The target is a DUF3489 domain-containing protein from Rhodobacterales.

Target sequence: MTNATKPDELPTTQTAKKPTPTRESQATELRQMLARRNGATITQLQERFGWQPHSARAAISMLRKSGEHVERVATPKGSVYRLRKAPDGAGSEA

Starting antibody Fv, numbered sequentially along each chain: VH: QVQLVQSGAEVKKPGSSVKVSCKASGGSFSSGNYIFSWVRQAPGQGLEWMGGIFLLFNVANYAQKFQGRVTITADESTSTAYMELSSLRSEDTAVYYCARHDFKGGKIVWGQGTTVTVSS VL: DIQMTQSPSSVSTSVGDRVTITCRASQDVDDNLAWYQQKPGKAPKLLIYDASKLQSGVPSRFSGSGSGTDFTLTISTLQPEDFATYYCQQNYGETPTFGGGTKVDIK

This is the structural model for those sequences.
Amino acid sequence: MTNATKPDELPTTQTAKKPTPTRESQATELRQMLARRNGATITQLQERFGWQPHSARAAISMLRKSGEHVERVATPKGSVYRLRKAPDGAGSEA
Amino acid sequence: QVQLVQSGAEVKKPGSSVKVSCKASGGSFSSGNYIFSWVRQAPGQGLEWMGGIFLLFNVANYAQKFQGRVTITADESTSTAYMELSSLRSEDTAVYYCARHDFKGGKIVWGQGTTVTVSS
Amino acid sequence: DIQMTQSPSSVSTSVGDRVTITCRASQDVDDNLAWYQQKPGKAPKLLIYDASKLQSGVPSRFSGSGSGTDFTLTISTLQPEDFATYYCQQNYGETPTFGGGTKVDIK
């Protein structure tokens, strides 16, 4: 247990539980989920962001329209979406 | 409660462009879990979806009919979405609405509409 | 694009009547369908979202049902303020689309 700095003298709200997510932090998190080796399913996106299924699909479509390379990989359990950095060598980890 | 307030009526000549604004008041753009859409309605006609912008990525999607003539943008710092329609023709005379689609609840909130009249 | 076919295109009716409006999608849209009311010179007003969920502040005489491709808006006991044009809209695909509208007029 390290000593915390004294309250009242410091910038306040570091102890505040959860700031409202910013647009940038949510966009970063979406990209991070898609960038994992296992990628993400539509259901995982719904659960993480509280989106309707069609909204999760629209989000992936919009990410592609922004220029990102998002591949769809069919697996025995359904489609997985993965963010890839290069068009020339994208492989499936599955 | 969120309200969408649009810019005022415009009268334009054929071949020109119009840019309509849509400001979210009484609420915020806060999470980016929204699409702002633009829908128009010509006199005596039904509703026609033109395009929308997903705030999370600031990326727009357009109906094929308007591809190449419409540009939809958003400015988070002012909580304002914009629609610009170029190469105006008399057929573009319509009321232009913005709407906000909530990805979580599926609810849609509408602006009051902006009349654009294209005439010589 | 998903085509939405709305019927009837108009109906002449009286206060107190039950009004039923249908909307058919060219492909499965799950429950991602909204119903709007529009009066002349006004923005559309959301009545129903997710096929059957009543928007806050909308009277309970409005109800929506259906899923997949076939959807219905019902006004159980028409009131004077319900004379308007009604639109369905699917929000399942990348490109939302509206039905052609149903004008509900006084008989």

All structures and binding outcomes here are predictions, with no experimental measurements behind them.

The first variant carries VL N91L, in CDR-L3, where the asparagine only grazes target H54. It seems from the prediction that this variant binds the target more strongly than the starting design. The leucine rests against H54, and its nonpolar side chain probably covers the histidine ring better. N91L is carried forward.

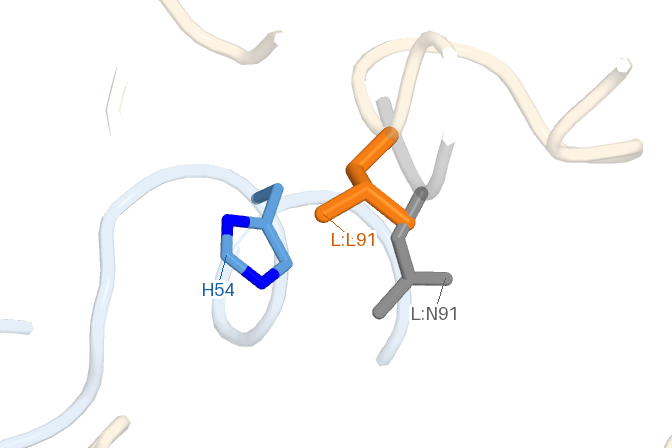
VL N91L beside target H54, with the old side chain in gray, the new one in orange and the target in blue. Dashes in these pictures mark polar contacts in a single prediction; only those that persist from model to model count as bonds in the text.

VH K104F changes a CDR-H3 lysine whose backbone hydrogen-bonds to target Q52. As a variant of the best design so far, it is predicted to be a much weaker binder. The model cannot place it reliably on the target. Phenylalanine could in principle make the same backbone bond, so that contact does not explain the loss; a rigid ring may fit less well here than a flexible, charged chain. K104 stays.

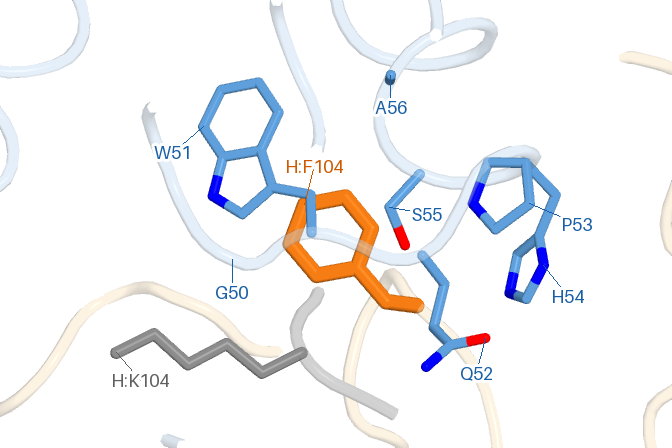
VH K104F laid onto the earlier design's pose, with target G50 through A56.

VH F103G removes the neighboring ring, which lies against target W51 and S55 while its backbone hydrogen-bonds to Q52 and S55. In comparison to the best design so far, this binder shows a large loss of predicted affinity. No dependable binding mode emerges. Glycine gives up the aromatic surface and probably loosens the backbone that makes those bonds, so F103 is kept.

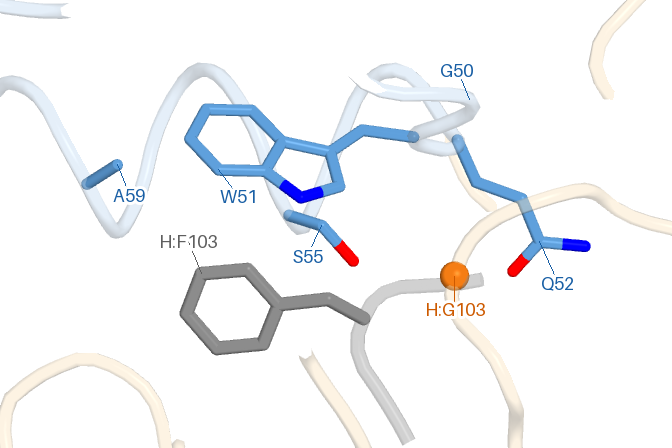
VH F103G with target G50, W51, Q52, S55 and A59.

VH N61F replaces a CDR-H2 asparagine that touches target M62 and hydrogen-bonds to K65. The binder with N61F should bind less avidly than the best design so far. Its position on the target is uncertain, but a phenyl ring cannot make asparagine's side-chain hydrogen bonds and may be too bulky here. The substitution is dropped.

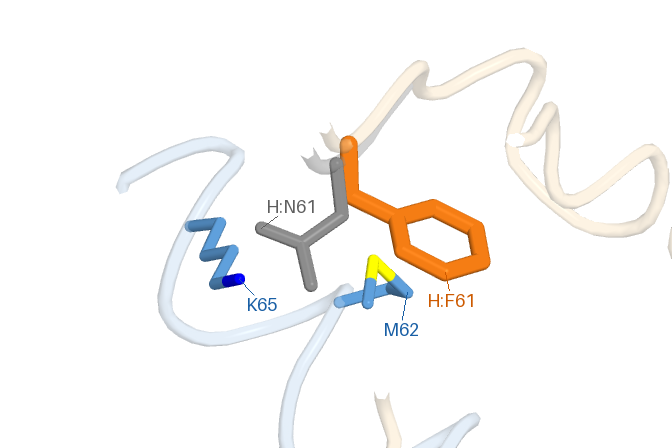
VH N61F with target M62 and K65.

VH F57S alters the CDR-H2 residue that fills a largely nonpolar patch formed by target A27, L30, R31, M62 and L63. Relative to the best design so far, predicted binding deteriorates sharply. The variant finds no well-defined pose. A small, polar serine probably leaves this patch between helices uncovered, and F57 is retained.

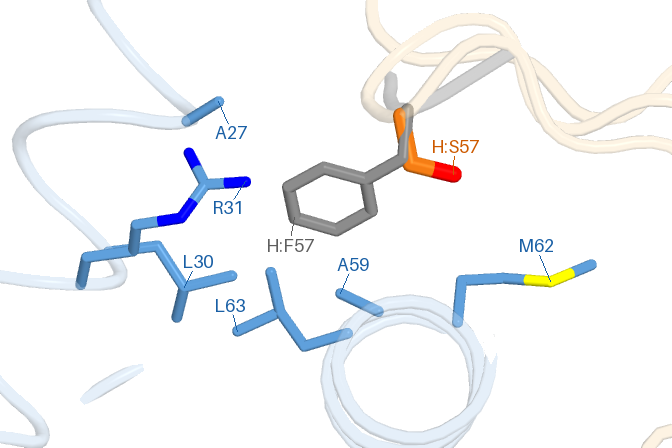
VH F57S with target A27, L30, R31, A59, M62 and L63.

VH G105Y puts a large side chain on a CDR-H3 glycine that just brushes target Q52. This variant appears, in the model, to bind less strongly than the best design so far. The tyrosine makes no better contact with Q52. Elsewhere, VH N33 gains a hydrogen bond to target W51 and VH V59 meets S66, but VH F29 and G32 lose their backbone bonds to target R23, and VH F54 leaves A58. The ring may shift the fit without adding useful contact of its own. G105 stays.

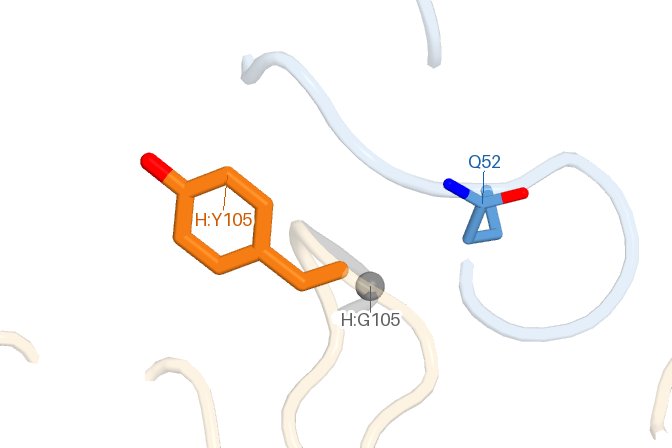
VH G105Y with target Q52.

VH N58Y changes a CDR-H2 asparagine that has no lasting contact with the target. It is expected to be a stronger binder than the best design so far. The tyrosine lies against target R23, a favorable pairing of an aromatic ring with arginine that may account for the gain. CDR-H1 also rearranges: VH S30, S31 and N33 form hydrogen bonds to target R23, Q26 and W51, respectively, while VH F29, G32 and L55 lose contacts with R23. N58Y joins VL N91L in the best design so far.

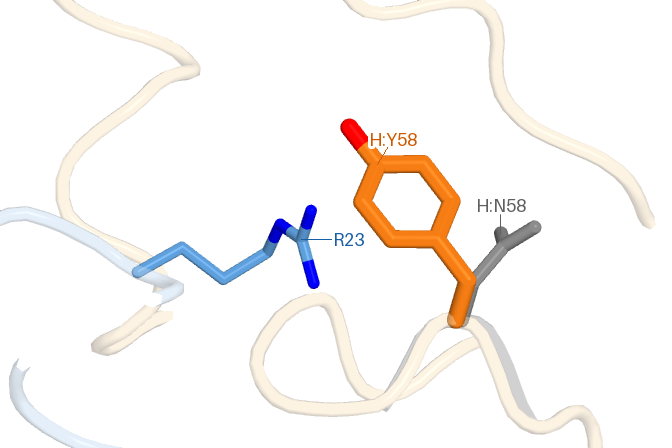
VH N58Y with target R23.

VH Y58D swaps that tyrosine, with its contact to target R23, for aspartate. Against the best design so far, the variant shows a loss of computed affinity. Despite its opposite charge, the aspartate does not hold on to R23, and the CDR-H1 hydrogen bonds gained with tyrosine disappear, while VH F29 and L55 return to the arginine. Like asparagine, aspartate is probably too short to do what the ring does. Y58 is kept.

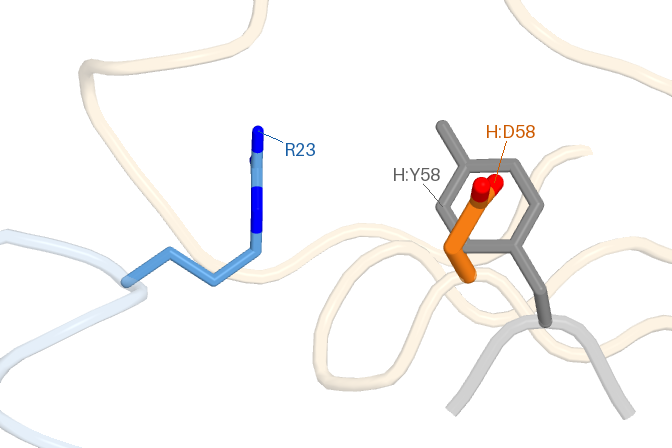
VH Y58D with target R23.

VH G105N returns to the glycine at the edge of target Q52. This binder should bind about as avidly as the best design so far. The asparagine likewise only skims Q52, and contacts lapse between VH F57 and target M62 and between VL E94 and target S61. The position seems to tolerate a modest side chain better than tyrosine, though with no benefit, and glycine remains.

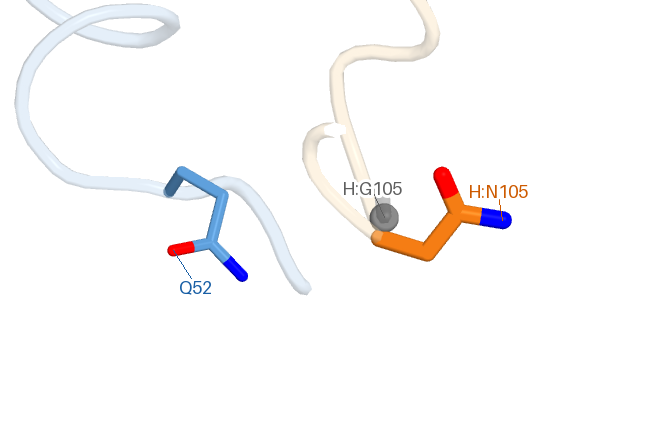
VH G105N with target Q52.

VH F57M revisits the phenylalanine covering target A27, L30, R31, M62 and L63. Relative to the best design so far, modelled binding is essentially unchanged. Methionine reaches the same patch except for M62. VH N33 settles against target W51, while VH V59 loses target K65 and VL E94 loses its hydrogen bond to S61. Given the serine result, nonpolar character seems to matter more here than aromaticity. F57M is not adopted.

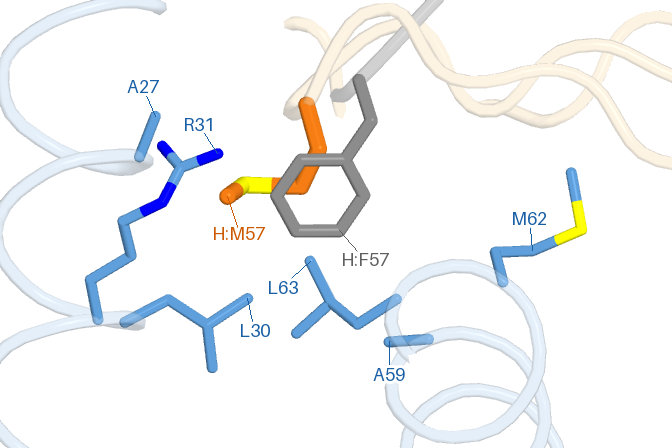
VH F57M with target A27, L30, R31, A59, M62 and L63.

VL E94F replaces a CDR-L3 glutamate that hydrogen-bonds to target S61 and lies against S61 and M62. The prediction suggests that it binds less strongly than the best design so far. The ring keeps only the M62 contact, and the backbone bond to target Q26 passes from VH S31 to G32. Since F57M loses the S61 hydrogen bond at no evident cost, that bond may not be the whole explanation; a polar, acidic residue may simply suit this surface near target K65. E94 stays.

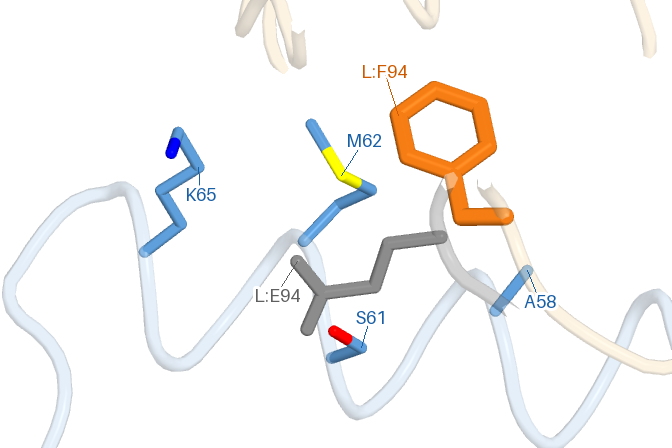
VL E94F with target A58, S61, M62 and K65.

VH F57V + VL L91N shrinks the residue on the target A27, L30, R31, M62 and L63 patch and restores the original asparagine in place of a leucine that now barely reaches target H54. This variant is predicted to be a stronger binder than the best design so far. The valine touches just A27 and R31, and the asparagine lightly brushes target A58 and S61. VH I35 now meets target A58 and M62, and VH F54 reaches L30, although VH S30 and S31 lose their hydrogen bonds and VH V59 leaves target K65. A compact hydrophobe may let neighboring residues move in, but neither substitution is tested alone on this background, so the credit is shared. Both are carried forward, undoing N91L.

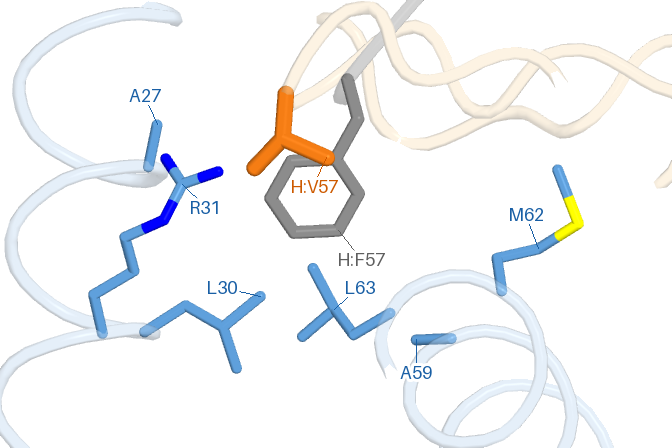
VH F57V with target A27, L30, R31, A59, M62 and L63.

VH V57Y enlarges the valine that sits against target A27 and R31. Compared with the best design so far, it shows a steep loss of predicted affinity. The tyrosine spreads to target L30 and L63 and hydrogen-bonds to the A27 backbone, and a few contacts appear elsewhere. However, VH I35 loses target A58, VH F54 loses L30, and VH N61 loses its bond to the M62 backbone. The ring probably holds its neighbors away, and because phenylalanine is tolerated earlier, the added hydroxyl may be an extra burden. V57 is kept.

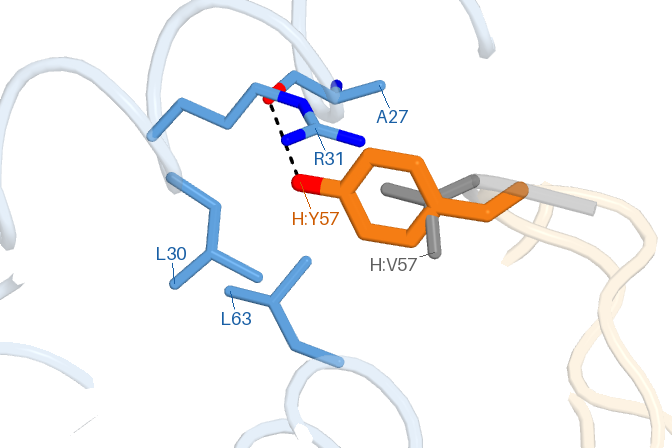
VH V57Y with target A27, L30, R31 and L63.

VL D50E + T95D changes a CDR-L2 aspartate that forms a salt bridge with target R57 and a CDR-L3 threonine that hardly contacts target K65. The binder with this pair should bind about as avidly as the best design so far. The longer E50 leaves R57 to lie against target P53 and H54, hydrogen-bonding to the histidine's side chain and backbone. D95 forms a salt bridge with K65, and VL Y92 comes away from target R72. Gains and losses may cancel, though their separate effects are unknown. Neither substitution is kept.

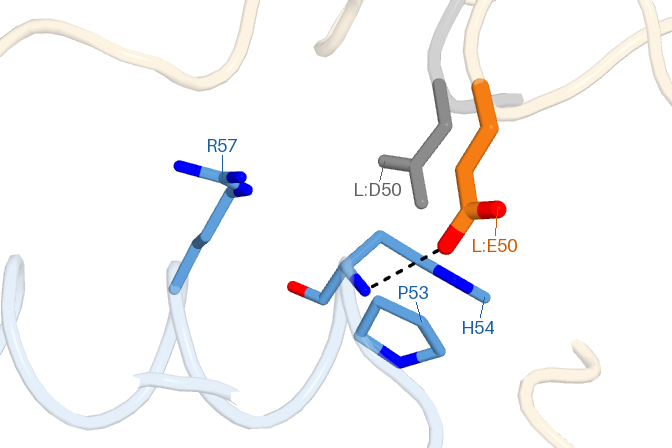
VL D50E with target P53, H54 and R57.

VH H101L replaces a CDR-H3 histidine that nestles against target H54 and S55 and hydrogen-bonds to S55. Relative to the best design so far, computed binding deteriorates. The leucine only skims H54, S55 and A58. VH K104 also loses its bond to the target F49 backbone, and VL E94 leaves target K65. This polar spot likely favors a flat side chain able to hydrogen-bond, so H101 stays.

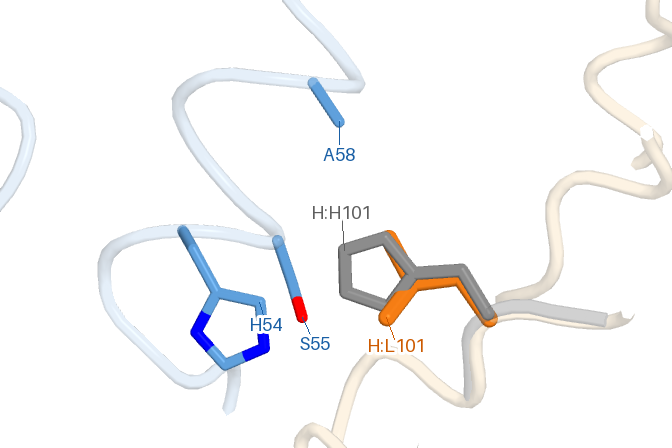
VH H101L with target H54, S55 and A58.

VH S30N + F103H alters a CDR-H1 serine in marginal contact with target R23 and the phenylalanine that lies against target W51, S55 and A59, with backbone bonds to Q52 and S55. It seems from the model that this variant binds far less strongly than the best design so far. It cannot be placed on the target with confidence. The F103G result makes the smaller, more polar histidine a plausible cause, but S30N cannot be excluded. Both are discarded.

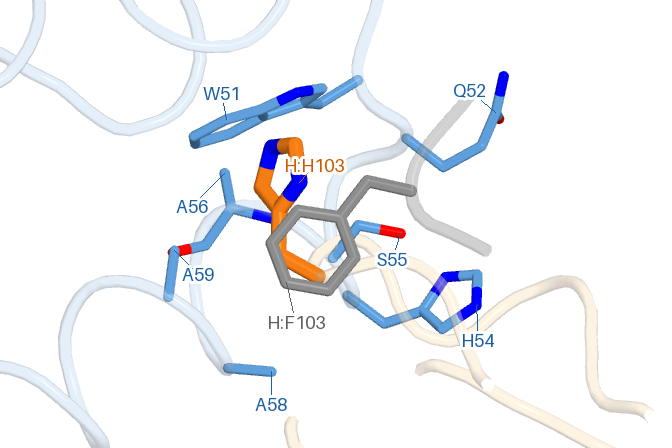
VH F103H laid onto the earlier design's pose, with target W51, Q52, H54, S55, A56, A58 and A59.

VH L56V shortens a CDR-H2 leucine that contacts target R23, Q26, A27 and W51 and makes a backbone hydrogen bond to R23. As a variant of the best design so far, it is expected to be a much weaker binder. The valine retains only Q26. New contacts from VH S31, V57 and F103 to target Q26, L63 and A58, respectively, do not make up for this. Leucine's extra reach is probably needed to span the gap between the R23 helix and W51, and L56 is kept.

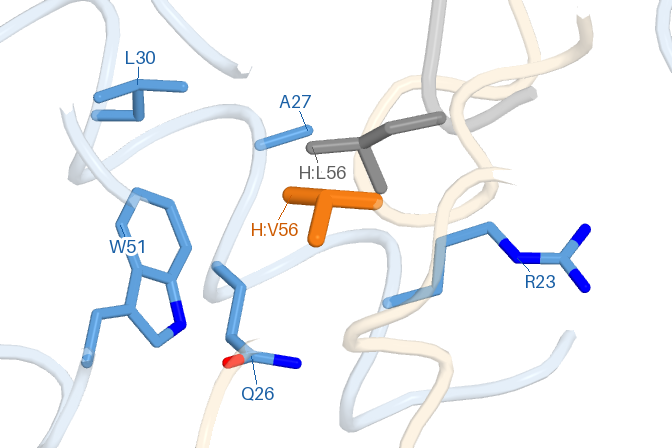
VH L56V with target R23, Q26, A27, L30 and W51.

The best design overall is the start plus VH F57V + N58Y, with VL back at its original sequence. It is predicted to bind far more strongly than the start, and its modelled interface is moderately confident.

Final design: VH: QVQLVQSGAEVKKPGSSVKVSCKASGGSFSSGNYIFSWVRQAPGQGLEWMGGIFLLVYVANYAQKFQGRVTITADESTSTAYMELSSLRSEDTAVYYCARHDFKGGKIVWGQGTTVTVSS VL: DIQMTQSPSSVSTSVGDRVTITCRASQDVDDNLAWYQQKPGKAPKLLIYDASKLQSGVPSRFSGSGSGTDFTLTISTLQPEDFATYYCQQNYGETPTFGGGTKVDIK

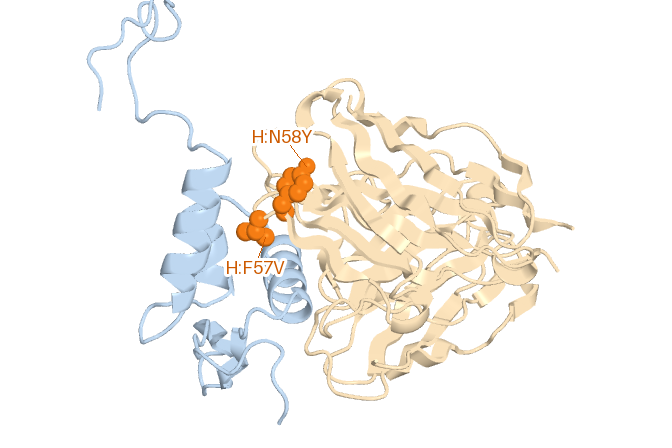
The whole final complex, with the target in pale blue, the binder in pale orange and side chains that differ from the start as orange spheres.

The predictions favor a binder that covers this target's nonpolar surface with closely fitted side chains from CDR-H2 and CDR-H3. VH 56 wants leucine's reach across target R23, Q26, A27 and W51, and VH 103 wants phenylalanine against target W51, S55 and A59. VH 57 needs a nonpolar side chain: phenylalanine and methionine do about equally well, and valine, together with VL N91, does best, with VH I35 and F54 sharing the surface around target L30, A58 and M62. VH 58 favors tyrosine over short polar residues, although its contact with target R23 is not evident in the final model.

Around this core, the predictions favor keeping polar residues: VH H101 at target H54 and S55, VH K104 at the F49 and Q52 region, and VH N61 and VL E94 near target K65. Acidic residues meet the target's arginines in the final model, VH E76 at R23 and VL D30, D31 and D50 at R57, though their individual worth is untested. The changes to avoid are shortening VH L56, removing VH F103, putting serine or tyrosine at VH 57, adding a large ring at VH 105, and replacing those polar residues with hydrophobic ones.